# Minibinder design review: DNA-directed RNA polymerase subunit omega

The target is DNA-directed RNA polymerase subunit omega.

Target sequence: MARVTVDDCLKRIPNRFQMTLAAAHRARQLANGATPLVDPEKHKPTVVALKEMGAGKVGLEVLNRGQA

Starting binder sequence: PSKEEIIEPAINDAKDAVEDIKEENGGDASPDTVATDAIIVFLARMEGVFKKTKSRKEKLELTEIGVKRFSEFMGPKQGQILRAHLLIMIQ

Every structure and binding outcome here is a computed prediction, not a measurement.

## I to P at position 40 and K to R at position 51

With these two mutations, predicted binding weakens sharply relative to the template, the best design so far (here, the starting binder). In the template's second helix, I40 rests against target T20, A23, A24 and L50, while K51 lies against the like-charged target R28. The candidate cannot be placed reliably on the target. Proline probably disrupts the helix, though neither mutation is tested alone.

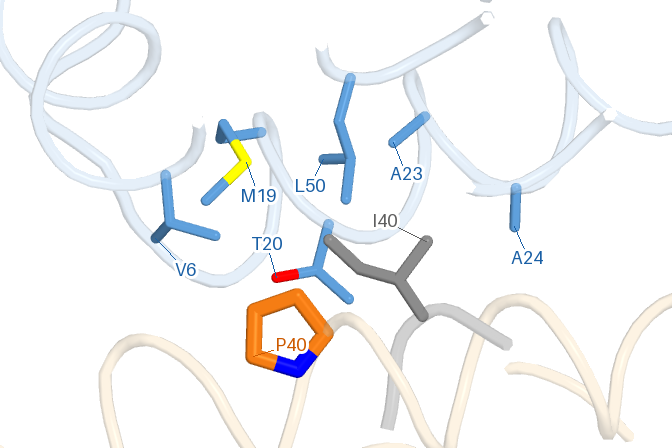
I to P at position 40, with the old side chain gray, the new one orange and target residues, including T20, A23, A24 and L50, blue. Dashes in these pictures mark polar contacts in a single prediction; the description keeps to bonds found in a majority of the models.

## D to W at position 20 and I to V at position 40

This form of the binder is predicted to grip the target less tightly. Binder D20, in the first helix, has no consistent partner, whereas tryptophan hydrogen-bonds to target H43 and touches target V47 and K51. Valine keeps target T20 and A23 but loses A24 and L50. Underfilling that nonpolar patch may be the cost, but the tryptophan could also contribute.

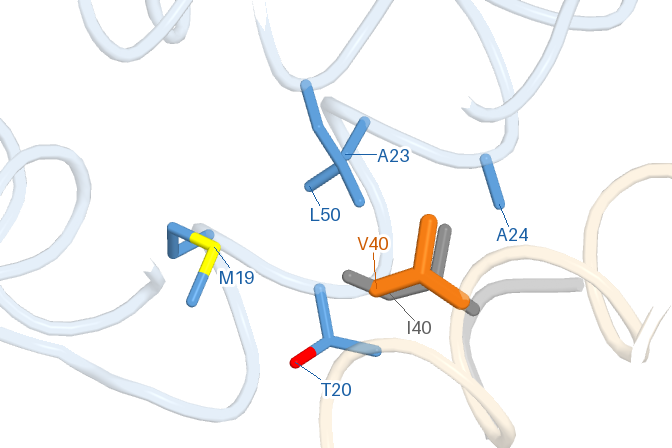
I to V at position 40, with target T20, A23, A24 and L50.

## T to M at position 33

Given methionine here, the model expects essentially unaltered binding. Binder T33, in the second helix, touches target V6, and the longer methionine also reaches D7 and L10. The extra reach brings no evident benefit, so the template keeps threonine.

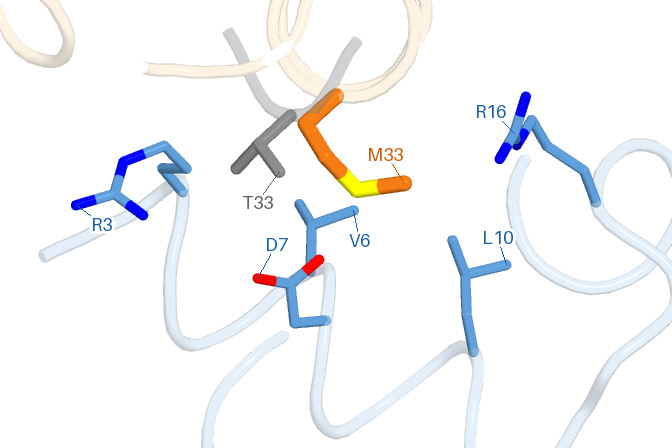
T to M at position 33, with target V6, D7 and L10.

## D to G at position 37 and I to F at position 39

Between the template and this candidate, neither is clearly the better predicted binder. Both second-helix positions are marginal here: 37 trades a faint contact with target L50 for one with T46, and 39 only grazes target T20 either way. Elsewhere, the first helix gains contacts with target H43 and K44, while binder T36 loses its hydrogen bond to target R16 and binder I40 loses target T20. These shifts may cancel, and neither mutation is kept.

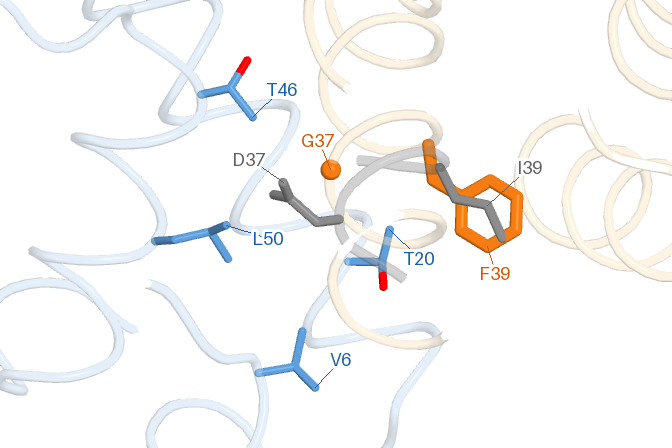
D to G at position 37 and I to F at position 39, with target V6, T20, T46 and L50.

## I to K at position 40

The model says lysine here greatly weakens the interface. Isoleucine's contacts with target T20, A23, A24 and L50 give way to a complex too uncertain to interpret. This mutation isolates position 40, and the likely problem is burying a charge against a mostly nonpolar surface.

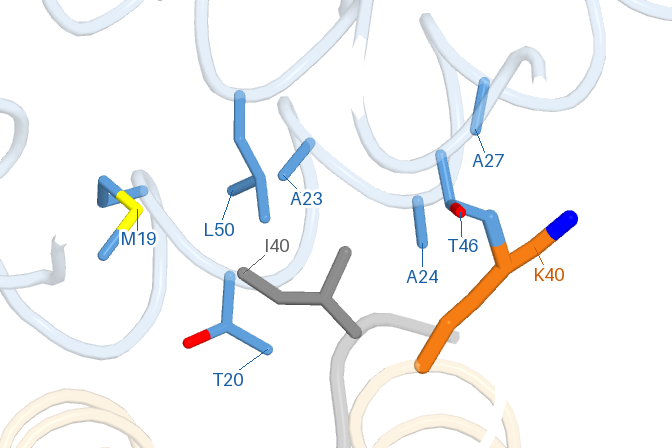
I to K at position 40, with target T20, A23, A24 and L50.

## E to A at position 24 and T to I at position 36

With this pair, predicted binding holds steady. Binder E24 leans on target A2, while alanine only brushes that region, and nearby binder I21 and N25 now engage target V4. At position 36, isoleucine keeps the contact with target V6 but lacks threonine's hydroxyl and loses the hydrogen bond to R16. A gain may offset a loss, and the template is unchanged.

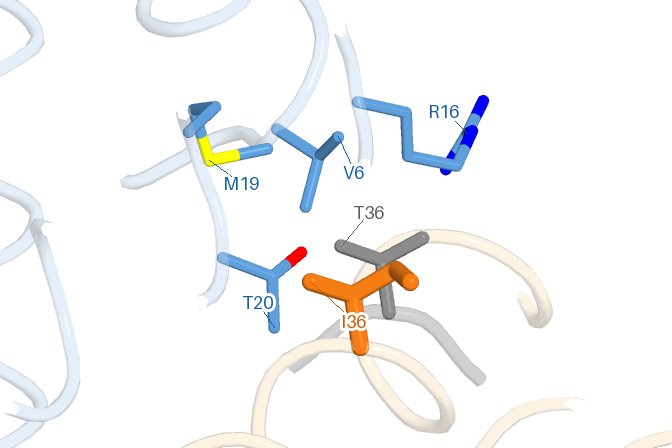
T to I at position 36, with target V6, R16, M19 and T20.

## I to M at position 88

The methionine form is predicted to grip the target about as tightly. From the binder's fourth helix, either side chain lies against target F17. One nonpolar residue replaces another without finding a new partner, and the mutation is not carried forward.

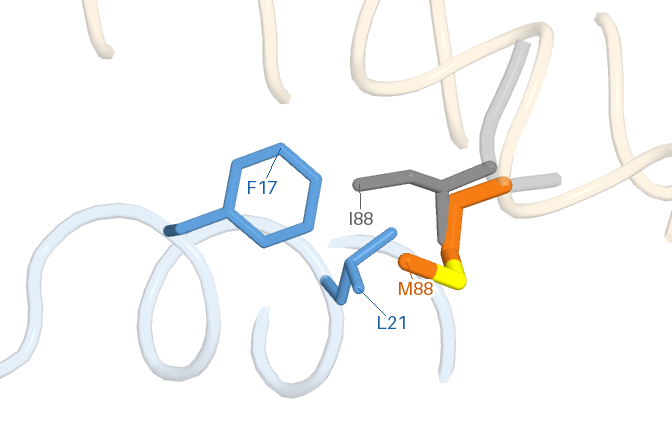
I to M at position 88, with target F17 and L21.

## T to L at position 36 and I to L at position 40

Given both leucines, the model expects diminished binding. Binder L36 adds target M19, T20 and L50 but gives up the hydrogen bond to R16. Binder L40 keeps isoleucine's partners and adds target T46. Hydrogen bonds to target H43 and T46 appear elsewhere, yet binder A44 and E47 no longer nestle against target A24 and H25, respectively. The leucines may change how the helix sits, though their effects cannot be separated.

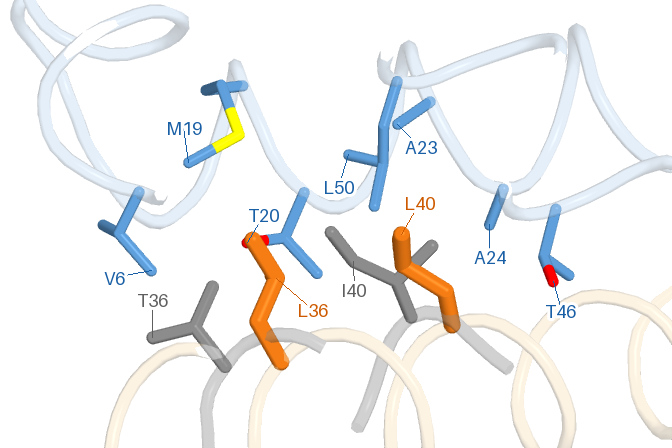
T to L at position 36 and I to L at position 40, with target V6, M19, T20, T46 and L50.

## E to I at position 47 and I to Y at position 88

Between the template and this candidate, the better predicted binder is the candidate, by a wide margin. Binder E47, in the second helix, hydrogen-bonds to target H25 and lies against H25 and R28. Isoleucine gives up that bond but touches both residues and adds target A24. Tyrosine at 88 spans target F17 and L21, where isoleucine meets only F17.

Binder M89 also reaches target L21, and binder D37 forms a salt bridge with target R3, although binder A44 and A84 lose contacts. Better coverage of nonpolar surface plausibly explains the gain, but the credit belongs to the pair. Both mutations enter the template.

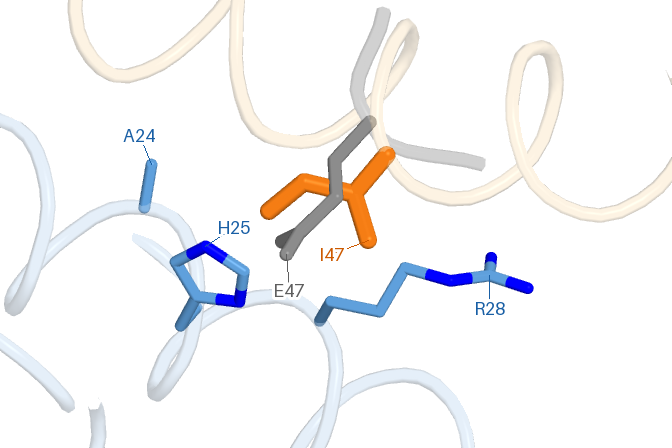
E to I at position 47, with target A24, H25 and R28.

## D to E at position 16 and Y to R at position 88

The model says these mutations weaken the interface. Binder D16, in the first helix, only skims target K44, while the longer glutamate makes a salt bridge to it. Arginine at 88 retains target F17 but loses L21, and binder H85 loses a hydrogen bond to the target F17 backbone. A charged side chain probably suits this patch less well than an aromatic ring, though the paired mutation leaves that uncertain.

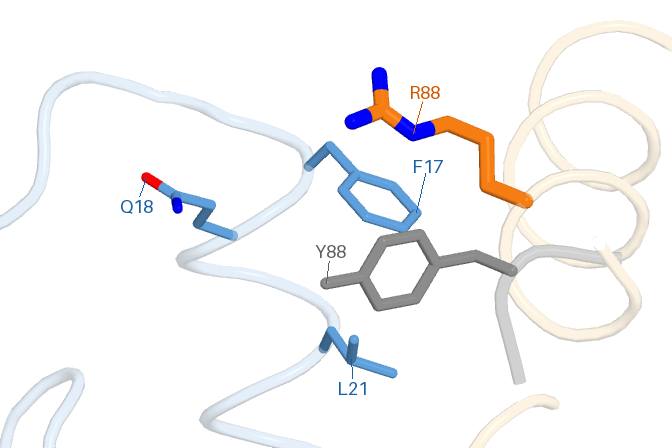
Y to R at position 88, with target F17, Q18 and L21.

## E to A at position 24

With this mutation alone, predicted binding improves. In the current template, E24 forms a salt bridge with target R3. Alanine instead sits against target H43, and binder D37 also loses its bridge to R3. In exchange, binder I21 and N25 close onto target V4, with N25 hydrogen-bonding to its backbone.

The smaller side chain seems to let the first helix settle against these target loops. Its earlier neutral outcome may reflect the accompanying mutation at 36 or the different template. This candidate becomes the template.

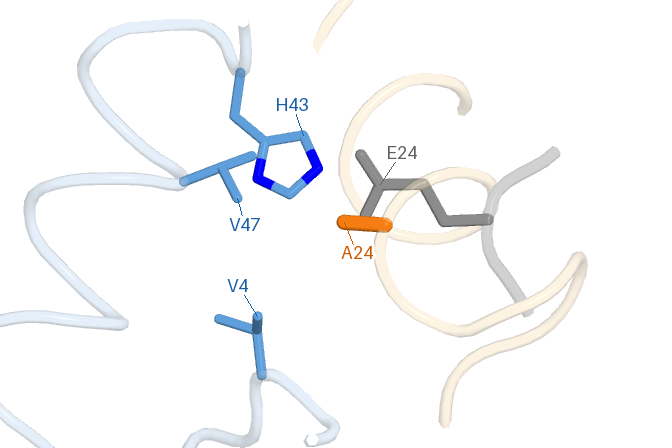
E to A at position 24, with the old binder superimposed on the new pose beside target V4, H43 and V47.

## V to A at position 41

The alanine form is predicted to grip the target more tightly. Binder V41, in the second helix, presses on target T46, which alanine scarcely reaches. Binder D16 now meets target K44, and binder D20 loses a salt bridge to K44 but gains a hydrogen bond to target H43. Removing bulk may let the neighbouring surfaces fit better. The mutation joins the template.

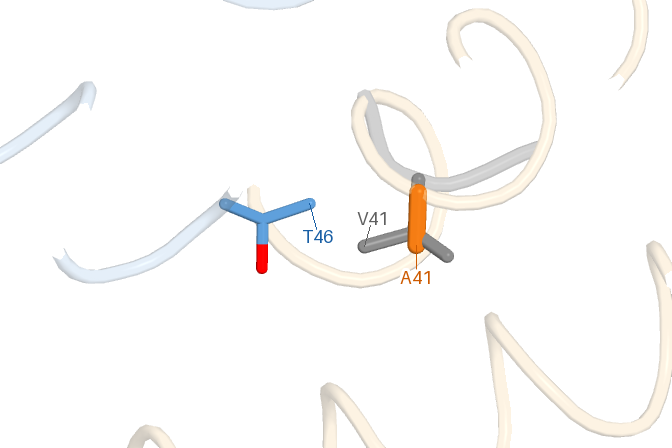
V to A at position 41, with target T46.

## D to L at position 20 and I to Y at position 40

Given these mutations, the model expects severely diminished binding. The template's D20 hydrogen-bonds to target H43 and the K44 backbone, while its I40 fits among target T20, A23, A24, T46 and L50. No dependable bound arrangement emerges for the candidate. Leucine's side chain cannot make those hydrogen bonds, and tyrosine may be too large, so either could be responsible.

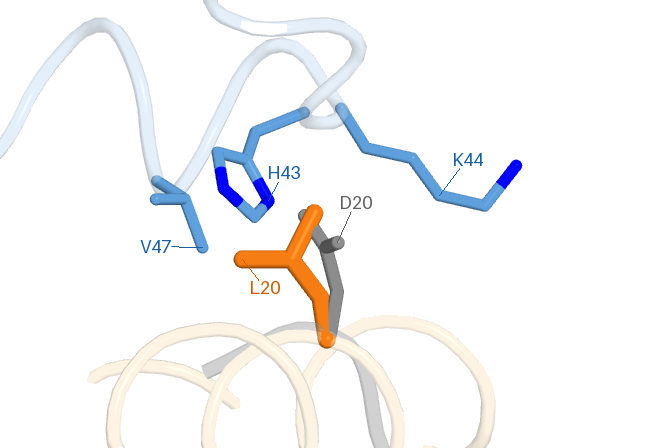
D to L at position 20, with the candidate superimposed on the template's pose beside target H43, K44 and V47.

## D to W at position 37 and G to W at position 48

Between the template and this candidate, the template is by far the better predicted binder. Tryptophan at 37 exchanges aspartate's hydrogen bond to target T46 for contacts with V4, T5 and V6. At 48, tryptophan lies on target R28, which glycine hardly meets. Meanwhile, binder D16 and D20 lose their respective contacts with target K44 and H43, and binder R45 approaches the like-charged R28. Two large rings on the second helix may push the binder out of position.

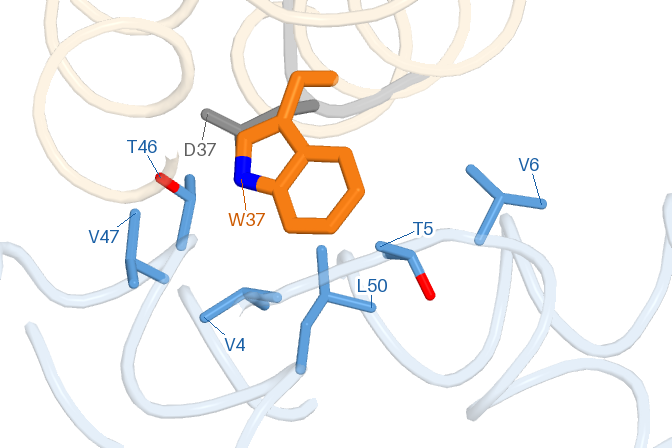
D to W at position 37, with target V4, T5, V6, T46 and L50.

## H to L at position 85

The model says leucine here leaves the interface about as strong. Binder H85, in the fourth helix, touches target F17 and T20 and hydrogen-bonds to the F17 backbone. Leucine loses the bond but adds target L21, apparently an even trade. The template retains histidine.

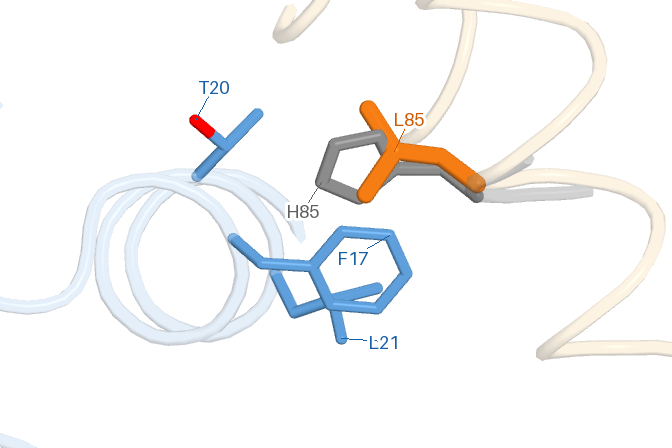
H to L at position 85, with target F17, T20 and L21.

## D to Y at position 20

With tyrosine here, predicted binding weakens. Like aspartate, it hydrogen-bonds to target H43 and touches H43, K44 and V47, but the bond to the K44 backbone is gone. Binder D16, A24 and I40 also lose target K44, H43 and T20, respectively. A short polar residue appears to fit beside this loop better than a bulky one, consistent with the tryptophan and leucine candidates.

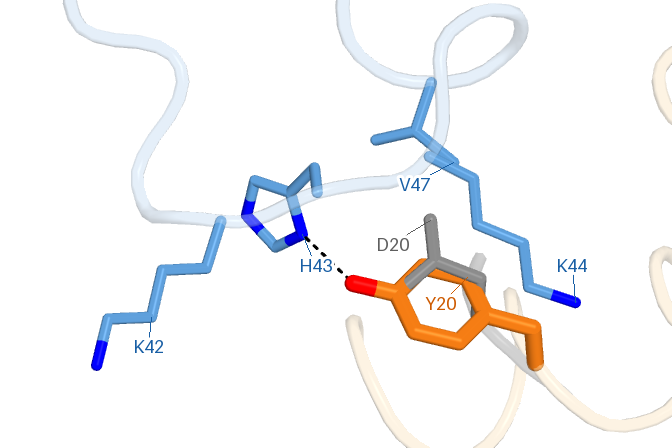
D to Y at position 20, with target K42, H43, K44 and V47.

## A to L at position 41

The leucine form is predicted to grip the target far less tightly. It restores the close contact with target T46 that alanine lacks, so the contacts alone do not explain the drop. The order of alanine, then valine, then leucine suggests there is little room here.

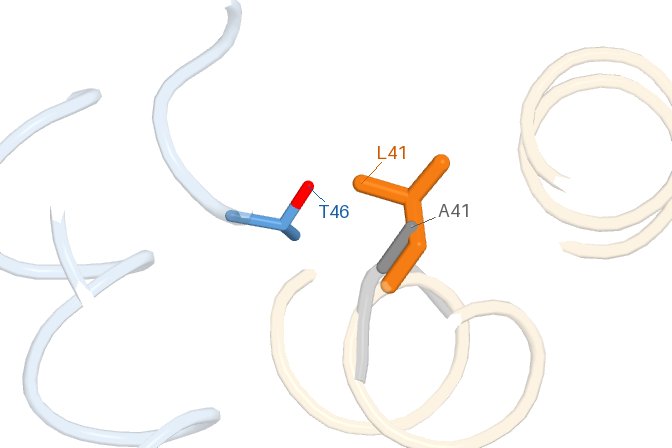
A to L at position 41, with target T46.

## The resulting design and the target's preferences

The best design carries E to A at position 24, V to A at position 41, E to I at position 47 and I to Y at position 88. It is predicted to bind far better than the start, and its interface is modelled with confidence.

Final binder sequence: PSKEEIIEPAINDAKDAVEDIKEANGGDASPDTVATDAIIAFLARMIGVFKKTKSRKEKLELTEIGVKRFSEFMGPKQGQILRAHLLYMIQ

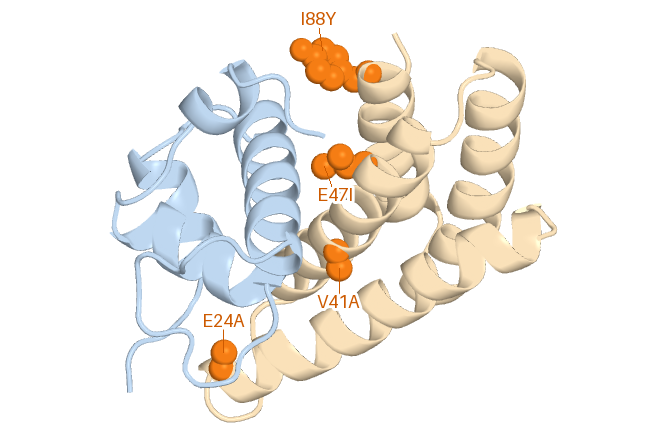
The whole final complex, with the target pale blue, the binder pale orange and side chains that differ from the start as orange spheres.

The predictions favor a nonpolar centre built on binder I40, facing target T20, A23, A24, T46 and L50. Every candidate replacing it fares worse, although only lysine is tested alone. Binder L43, A44 and I47 extend this surface over target A24, with I47 reaching H25 and R28. Isoleucine at 47 is favored together with tyrosine at 88, which joins binder H85 and M89 in covering target F17 and L21. Position 85 accepts histidine or leucine.

Around this centre, the models favor small residues at binder positions 24 and 41 and aspartate at 20, beside target H43 and K44. Binder I21 and N25 hold target V4, while binder D32, T33 and D37 make polar links to target R16, the V6 backbone and T46, respectively.

The predictions argue against charge, proline or a change of shape at binder position 40, bulk at 20 or 41, paired tryptophans at 37 and 48, and probably arginine at 88. They favor side chains sized to the available space, since a larger residue that gains contacts of its own often costs others elsewhere.